# Tuning a minibinder against SdhE

The target is the FAD assembly factor SdhE from Chromatiaceae: MSKHSLHRLRWRCRRGLLELDLLLGNFLEISYESIPDEEKRAFETLLYHSDPDLWRYCLGEEPHPDPVTANVIAKIRRAALS

The starting binder has 90 residues: SLHDAAQRLQNALDDSHLGAFANYDGTIDFAFFDPGEDGEILKIVTFTRAELSREAVLEAFSSIPVAQRRARRVFDETGALDDLVRAARQ

The predicted pose of the binder on its target:
């Protein structure tokens, strides 16, 4: 079960950068409810990263070292294509 | 920067069901989320850079004592709000 409510997750997905805001917000609305609980927790943890780190992982080419988080990032990128 | 300081404060507030965010126009939002239900926003306030202070934020949550107590604890323990106020004054 997720540590955060959907309201808090929406708040946390606001980064103040248009590209990140759209990417994270879209994933939250389209895919988040359907992913496994461990991936939900990984997404919540991912939101603690700085915006430059999130940019490199989600929009750039830097692989995330944690495999569960890397799967979440792949799903975030996939949702942006829809 | 203002944005970086707000994100550090947001990370410090997360376990207290409080939110902080620096908007594009330089204003700063604070929110308290319901800890006992679906986490809806119970209160949200917005400050200009000039209005932002520890006292102003705590006074804004005086109507919700648990939010005020939790905010005070985080502000005392981490210094993250003081950093944000400093950034707002630059």
């Amino acid at each position: 079960m997720s540590k955060h409510s959907l309201h808090r997750l929406r708040w946390r997905c606001r980064r103040g950068l248009l590209e990140l805001d759209l990417l994270l917000g879209n994933f939250l609305e389209i895919s988040y409810e359907s992913i496994p609980d461990e991936e939900k927790r990984a997404f919540e943890t991912l939101l603690y990263h700085s915006d430059p780190d999130l940019w490199r992982y989600c929009l750039g080419e830097e692989p995330h070292p944690d495999p569960v988080t890397a799967n979440v990032i792949a799903k975030i990128r996939r949702a942006a294509l829809s | 920067s203002l944005h970086d300081a707000a994100q550090r404060l947001q990370n410090a507030l997360d376990d207290s069901h409080l939110g902080a965010f620096a908007n594009y126009d330089g204003t700063i939002d604070f929110a308290f989320f319901d800890p006992g239900e679906d986490g809806e926003i119970l209160k949200i306030v917005t400050f200009t850079r000039a209005e932002l202070s520890r006292e102003a934020v705590l006074e804004a949550f005086s109507s919700i004592p648990v939010a005020q107590r939790r905010a005070r604890r985080v502000f005392d323990e981490t210094g993250a709000l003081d950093d944000l106020v400093r950034a707002a004054r630059q």

The site centers on SdhE's W11 and the arginines around it: R8, R12, R14 and R15. The binder's strands lie against W11, while its first helix makes polar contacts that extend to target H4 and Y48.

All structures here are modeled, so every effect on binding is a prediction rather than a measurement. Each step is compared with the parent, the best design so far.

## Step 1: D14E and G39D

Problem: Binder D14 forms salt bridges with target R8 and R12 and hydrogen bonds with H4 and Y48. Binder G39, in a loop, grazes the target. Do D14E and G39D tend to improve or spoil binding?

Solution: They tend to spoil predicted binding, and no reliable pose emerges. Glutamate may be too long for D14's network, though G39D could also be responsible.

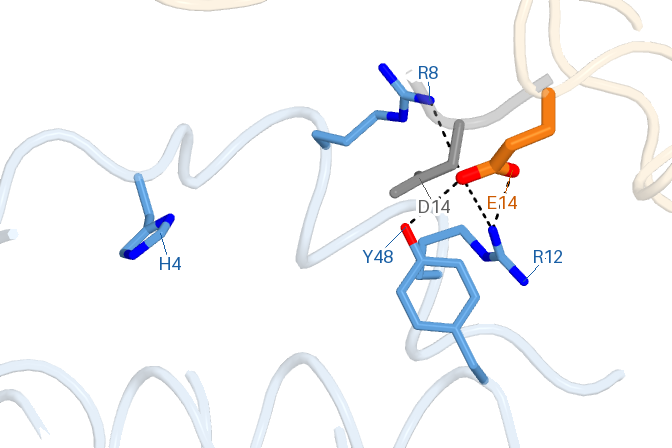
D14E beside target H4, R8, R12 and Y48, with the old side chain gray, the new one orange and target residues blue. Only one of the repeated predictions is pictured each time, with dashes for its possible hydrogen bonds; the discussion ignores those that don't recur across predictions.

## Step 2: N11M and A20L

Problem: On the binder's first helix, N11 hydrogen-bonds to target R12 and the Y48 backbone. Its strand residue A20 brushes target W11. Is binding impaired by N11M and A20L?

Solution: Yes, predicted binding is impaired. The binder's placement becomes uncertain, perhaps because methionine cannot replace asparagine's hydrogen bonds.

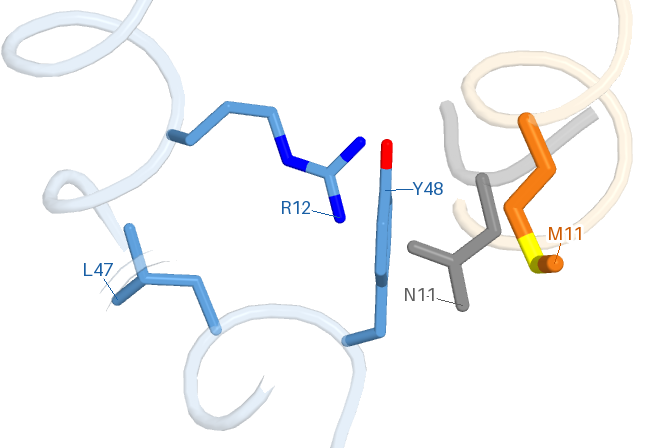
N11M with target R12, L47 and Y48.

## Step 3: H17Y and I44Q

Problem: Binder loop residue H17 rests against target R8 and hydrogen-bonds to it, while I44, on the third strand, contacts target W11. Are H17Y and I44Q harmful or helpful to the complex?

Solution: Helpful, the model predicts, and this becomes the parent. Y17 keeps the packing without the hydrogen bond, and Q44 still meets W11. The larger ring may suit arginine's flat face, but either change could supply the gain.

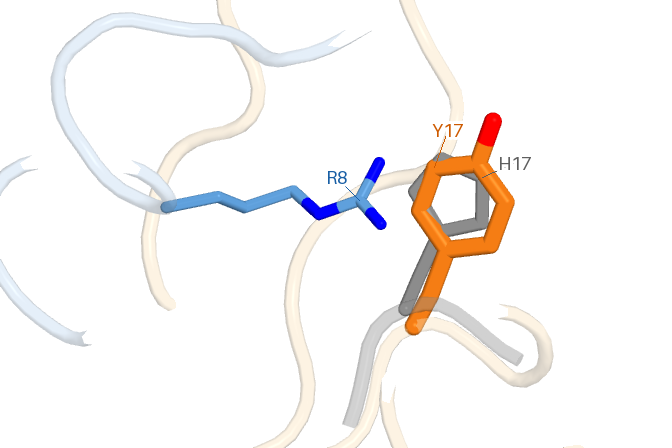
H17Y next to target R8.

## Step 4: N23V and D38N

Problem: Binder strand residue N23 skims target R14, and loop residue D38 skims target S5 and H7. Are N23V and D38N expected to increase affinity?

Solution: No; a decrease is expected. V23 makes no lasting contact, N38 stays peripheral, and binder Y24 loses a hydrogen bond to the target's L18 backbone. These shifts offer no clear explanation.

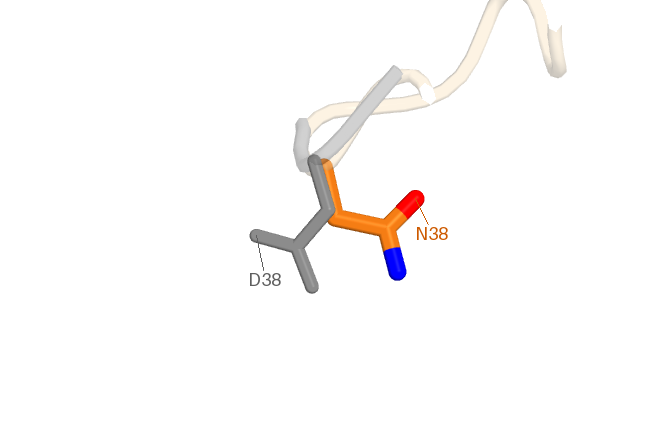
D38N, with no target residue close enough to draw.

## Step 5: D4P and F33Y

Problem: Binder D4 sits near the similarly charged target D51. On the binder's second strand, F33 presses against target H7, R8 and W11. Do D4P and F33Y improve or spoil binding?

Solution: They spoil predicted binding badly, leaving no trustworthy pose. Proline may disturb the first helix, or tyrosine's hydroxyl may not fit the packed interface.

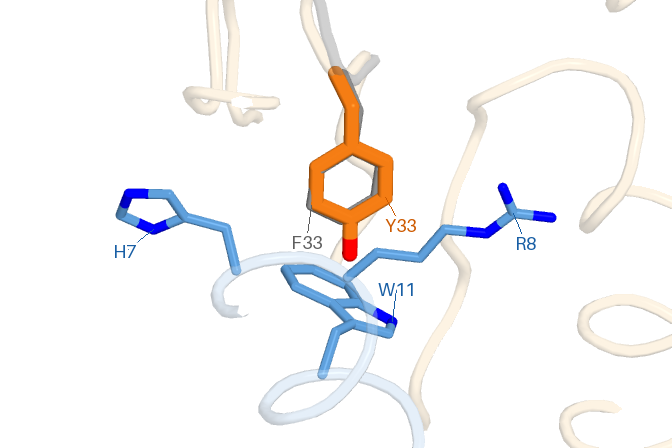
F33Y among target H7, R8 and W11.

## Step 6: F32Y

Problem: F32, on the binder's second strand, has no consistent contact with SdhE. Is binding impaired by F32Y?

Solution: No, predicted binding is preserved, and the parent stays. Y32 also remains outside the interface. Binder A20 gains a backbone hydrogen bond to target W11, without evident benefit.

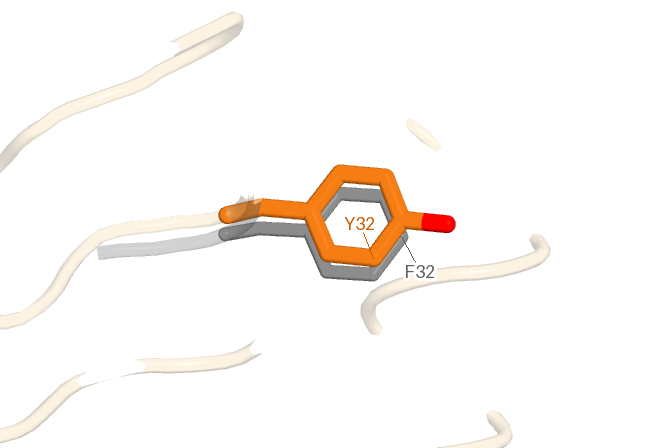
F32Y, with no target residue within drawing range.

## Step 7: N11W and G19V

Problem: Binder N11 bonds to target R12 and Y48, while G19, on the first strand, just reaches target W11. Are N11W and G19V harmful or helpful?

Solution: Very harmful, by prediction. The complex has no dependable arrangement. As with methionine, position 11 gives up its amide, and extra bulk at either position may crowd the target.

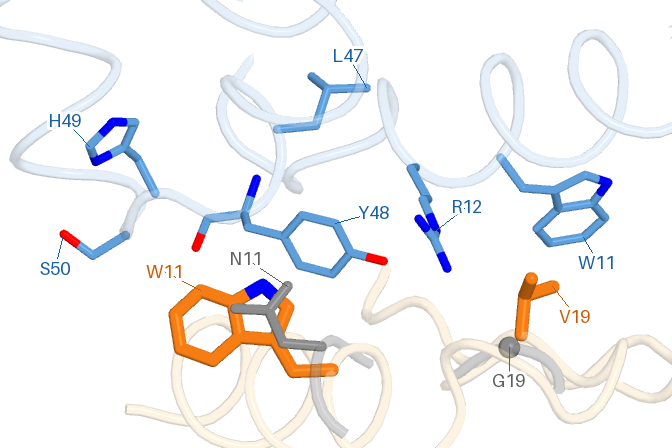
N11W and G19V with target W11, R12 and L47 through S50.

## Step 8: D29V and F33V

Problem: Binder D29 and F33 both lean on target W11 from the second strand, and D29 forms a salt bridge with target R14. Are D29V and F33V expected to increase affinity?

Solution: No; a large decrease is expected, with no convincing pose. Valine supplies neither a charge nor a broad ring, so the pair probably removes useful attraction and packing together.

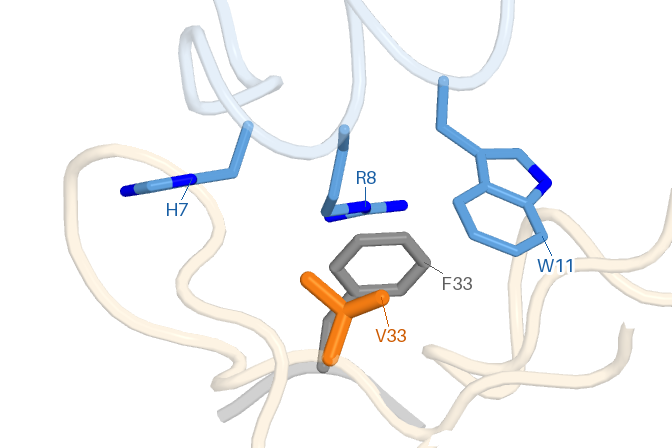
F33V laid onto the parent's pose, with target H7, R8 and W11.

## Step 9: Q10F

Problem: Q10, on the binder's first helix, hydrogen-bonds to target W11 and lies against R12. Does Q10F tend to improve or spoil binding?

Solution: It tends to spoil modeled binding. F10 touches both residues but cannot make the bond. Other contacts also go, including binder N11's bond to target Y48 and binder I41's packing against W11, suggesting that the ring unsettles its surroundings.

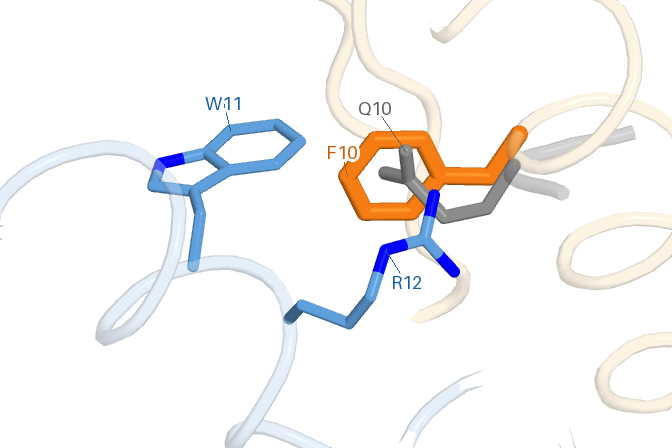
Q10F beside target W11 and R12.

## Step 10: D4N and I41F

Problem: Binder D4 lies near target D51, and binder loop residue I41 touches target W11. Is binding impaired by D4N and I41F?

Solution: Yes, an impairment is predicted. N4 removes the like-charge pairing without adding a stable contact, and F41 still meets W11. The ring may fit less well than isoleucine, though the two changes cannot be separated.

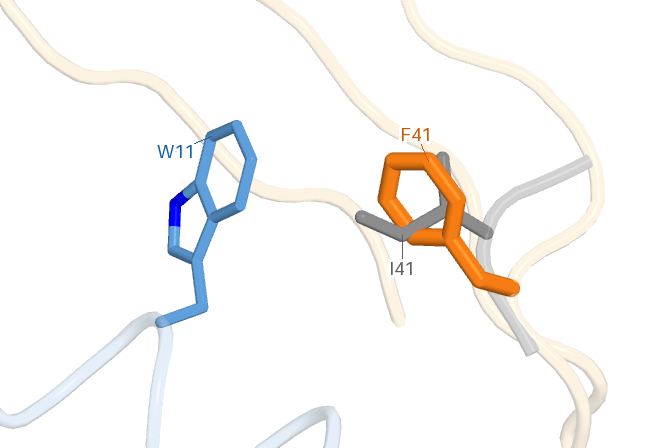
I41F next to target W11.

## Step 11: Y24W

Problem: Binder loop residue Y24 rests on target G16 and hydrogen-bonds to target D21 and the L18 backbone. Is Y24W harmful or helpful?

Solution: Neither; the prediction is roughly neutral, so the parent stays. W24 holds none of those contacts, which suggests they contribute little.

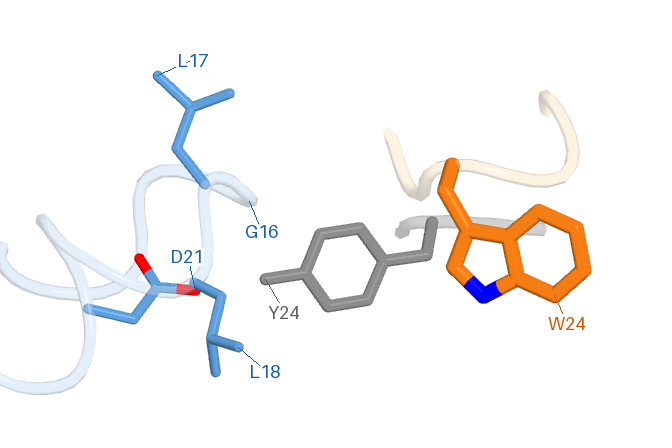
Y24W with target G16, L17, L18 and D21.

## Step 12: G19W and F30W

Problem: Binder strand residues G19 and F30 make only glancing contact with target W11. Are G19W and F30W expected to increase affinity?

Solution: No; a steep drop is expected, and the pose is unresolved. Both variants replacing G19 fare badly, hinting at limited room there, although each carries a second change.

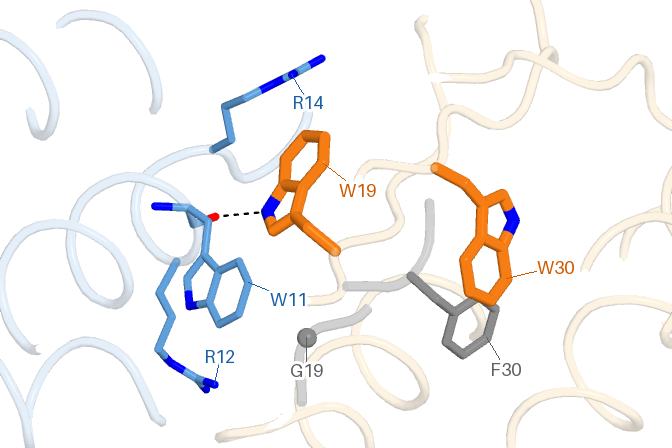
G19W and F30W with target W11, R12 and R14.

## Step 13: D25E and V66E

Problem: Neither D25, in a binder loop, nor V66, on its third helix, holds a contact with SdhE. Do D25E and V66E tend to improve or spoil binding?

Solution: They tend to improve predicted binding, and both carry forward. Neither glutamate engages the target. Binder Y17 gains a hydrogen bond to target R8, binder D4 no longer sits close to target D51, and binder Y24 loses contacts. The cause is unclear, though extra negative charge may complement this arginine-rich site.

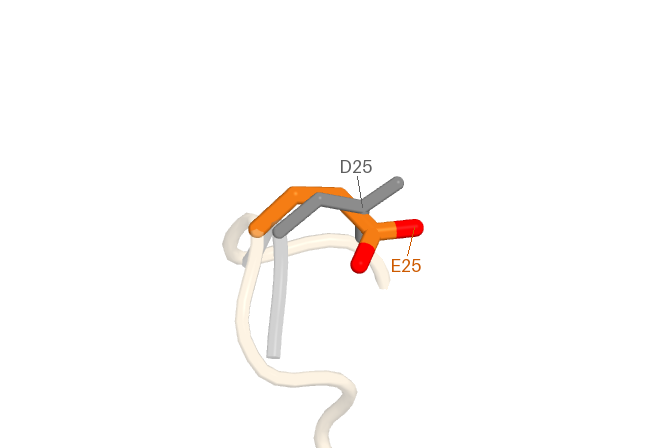
D25E, with no target residue near enough to show.

## Step 14: D14S and A31E

Problem: Binder D14 links target H4, R8, R12 and Y48, while A31, on the second strand, sits against target W11. Is binding impaired by D14S and A31E?

Solution: Yes, severely in the model, which finds no reliable pose. Serine cannot form the salt bridges, and glutamate probably forces bulk and charge against the tryptophan.

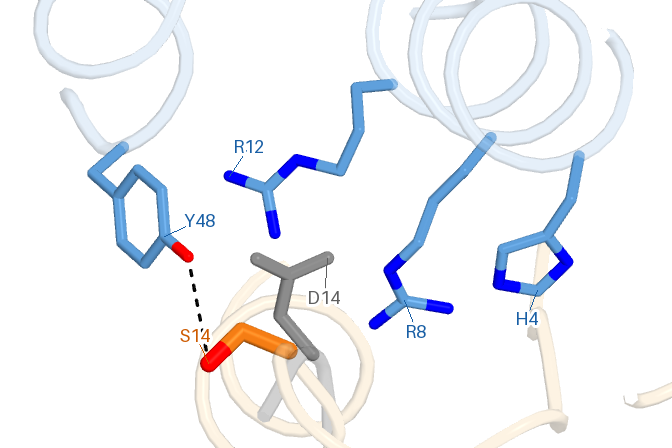
D14S with target H4, R8, R12 and Y48.

## Step 15: F21V

Problem: F21, on the binder's first strand, spreads across target W11, R14, R15 and G16. Is F21V harmful or helpful to the complex?

Solution: Very helpful, by prediction, making this the new parent. V21 retains the W11 and R14 contacts, while binder H3 now packs against target G16 and L17 and hydrogen-bonds to the G16 backbone. Valine suits strands, and its smaller size may let the first helix settle against this target loop.

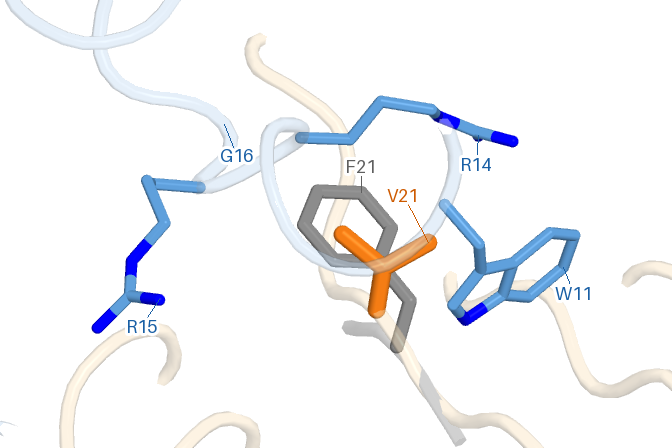
F21V among target W11, R14, R15 and G16.

## Step 16: Y17D and A22T

Problem: Binder Y17 lies against target R8, and binder strand residue A22 grazes target R15 and G16. Are Y17D and A22T expected to increase affinity?

Solution: No; a decrease is expected, even though D17 forms a salt bridge with R8 and binder Y24 gains contact with target L18. T22 remains marginal. A ring against this arginine may be worth more than an opposite charge, although A22T could share the blame.

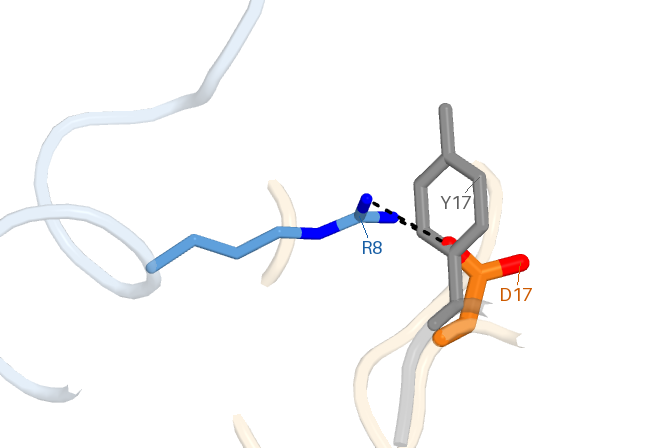
Y17D beside target R8.

## Step 17: F32Y

Problem: In the current parent, binder F32 still makes no lasting target contact. Does F32Y improve or spoil binding here?

Solution: It seems to do neither in the prediction, and the parent stays. Y32 does not engage SdhE, probably leaving its hydroxyl little to influence.

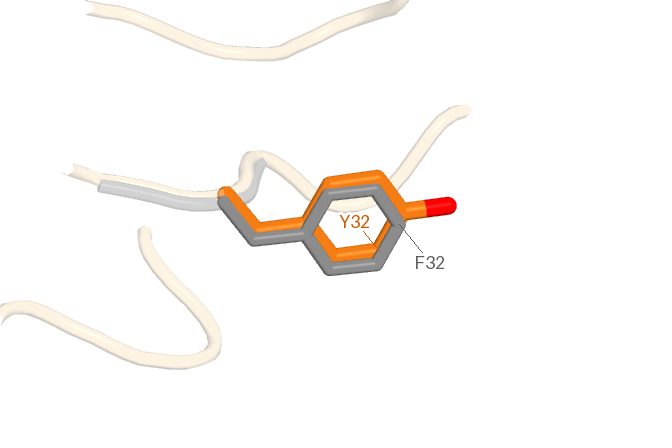
F32Y, with no target residue close enough to appear.

## The resulting design

The best design carries H17Y, F21V, D25E, I44Q and V66E, and its predicted binding is far better than that of the start.

Its sequence is: SLHDAAQRLQNALDDSYLGAVANYEGTIDFAFFDPGEDGEILKQVTFTRAELSREAVLEAFSSIPEAQRRARRVFDETGALDDLVRAARQ

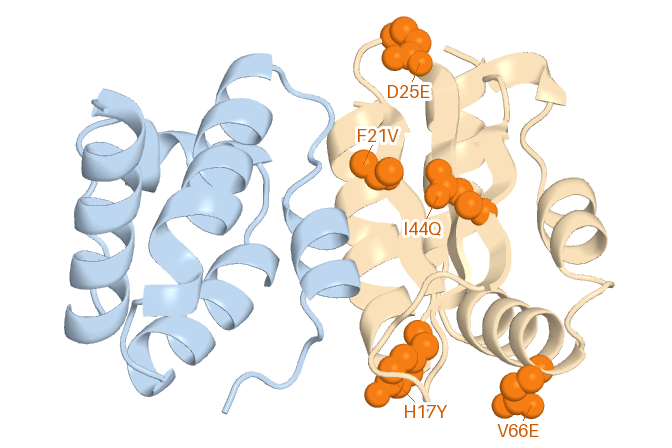
The whole complex, with SdhE pale blue, the binder pale orange and side chains that differ from the start as orange spheres.

## What SdhE wants from a binder

The predictions favor a polar face on the binder's first helix. Q7 bonds to target R15, Q10 to W11, and N11 to R12 and Y48, while the short, acidic D14 pairs with target R8 and R12.

They also favor close packing around target W11, supplied by binder V21, D29, A31, F33, I41 and Q44, with D29's charge meeting target R14. The clearest single lesson is a compact side chain at binder position 21. Tyrosine at 17 and extra negative charge outside the interface look useful too, though both come from paired changes. Positions 24 and 32 tolerate the aromatic swaps tried.

The models argue against trading the helix's hydrogen bonds for hydrophobic bulk. With less certainty, since these changes come in pairs, they also discourage replacing binder D14, D29 or F33, or enlarging G19, A31 or I41 beside the target's tryptophan.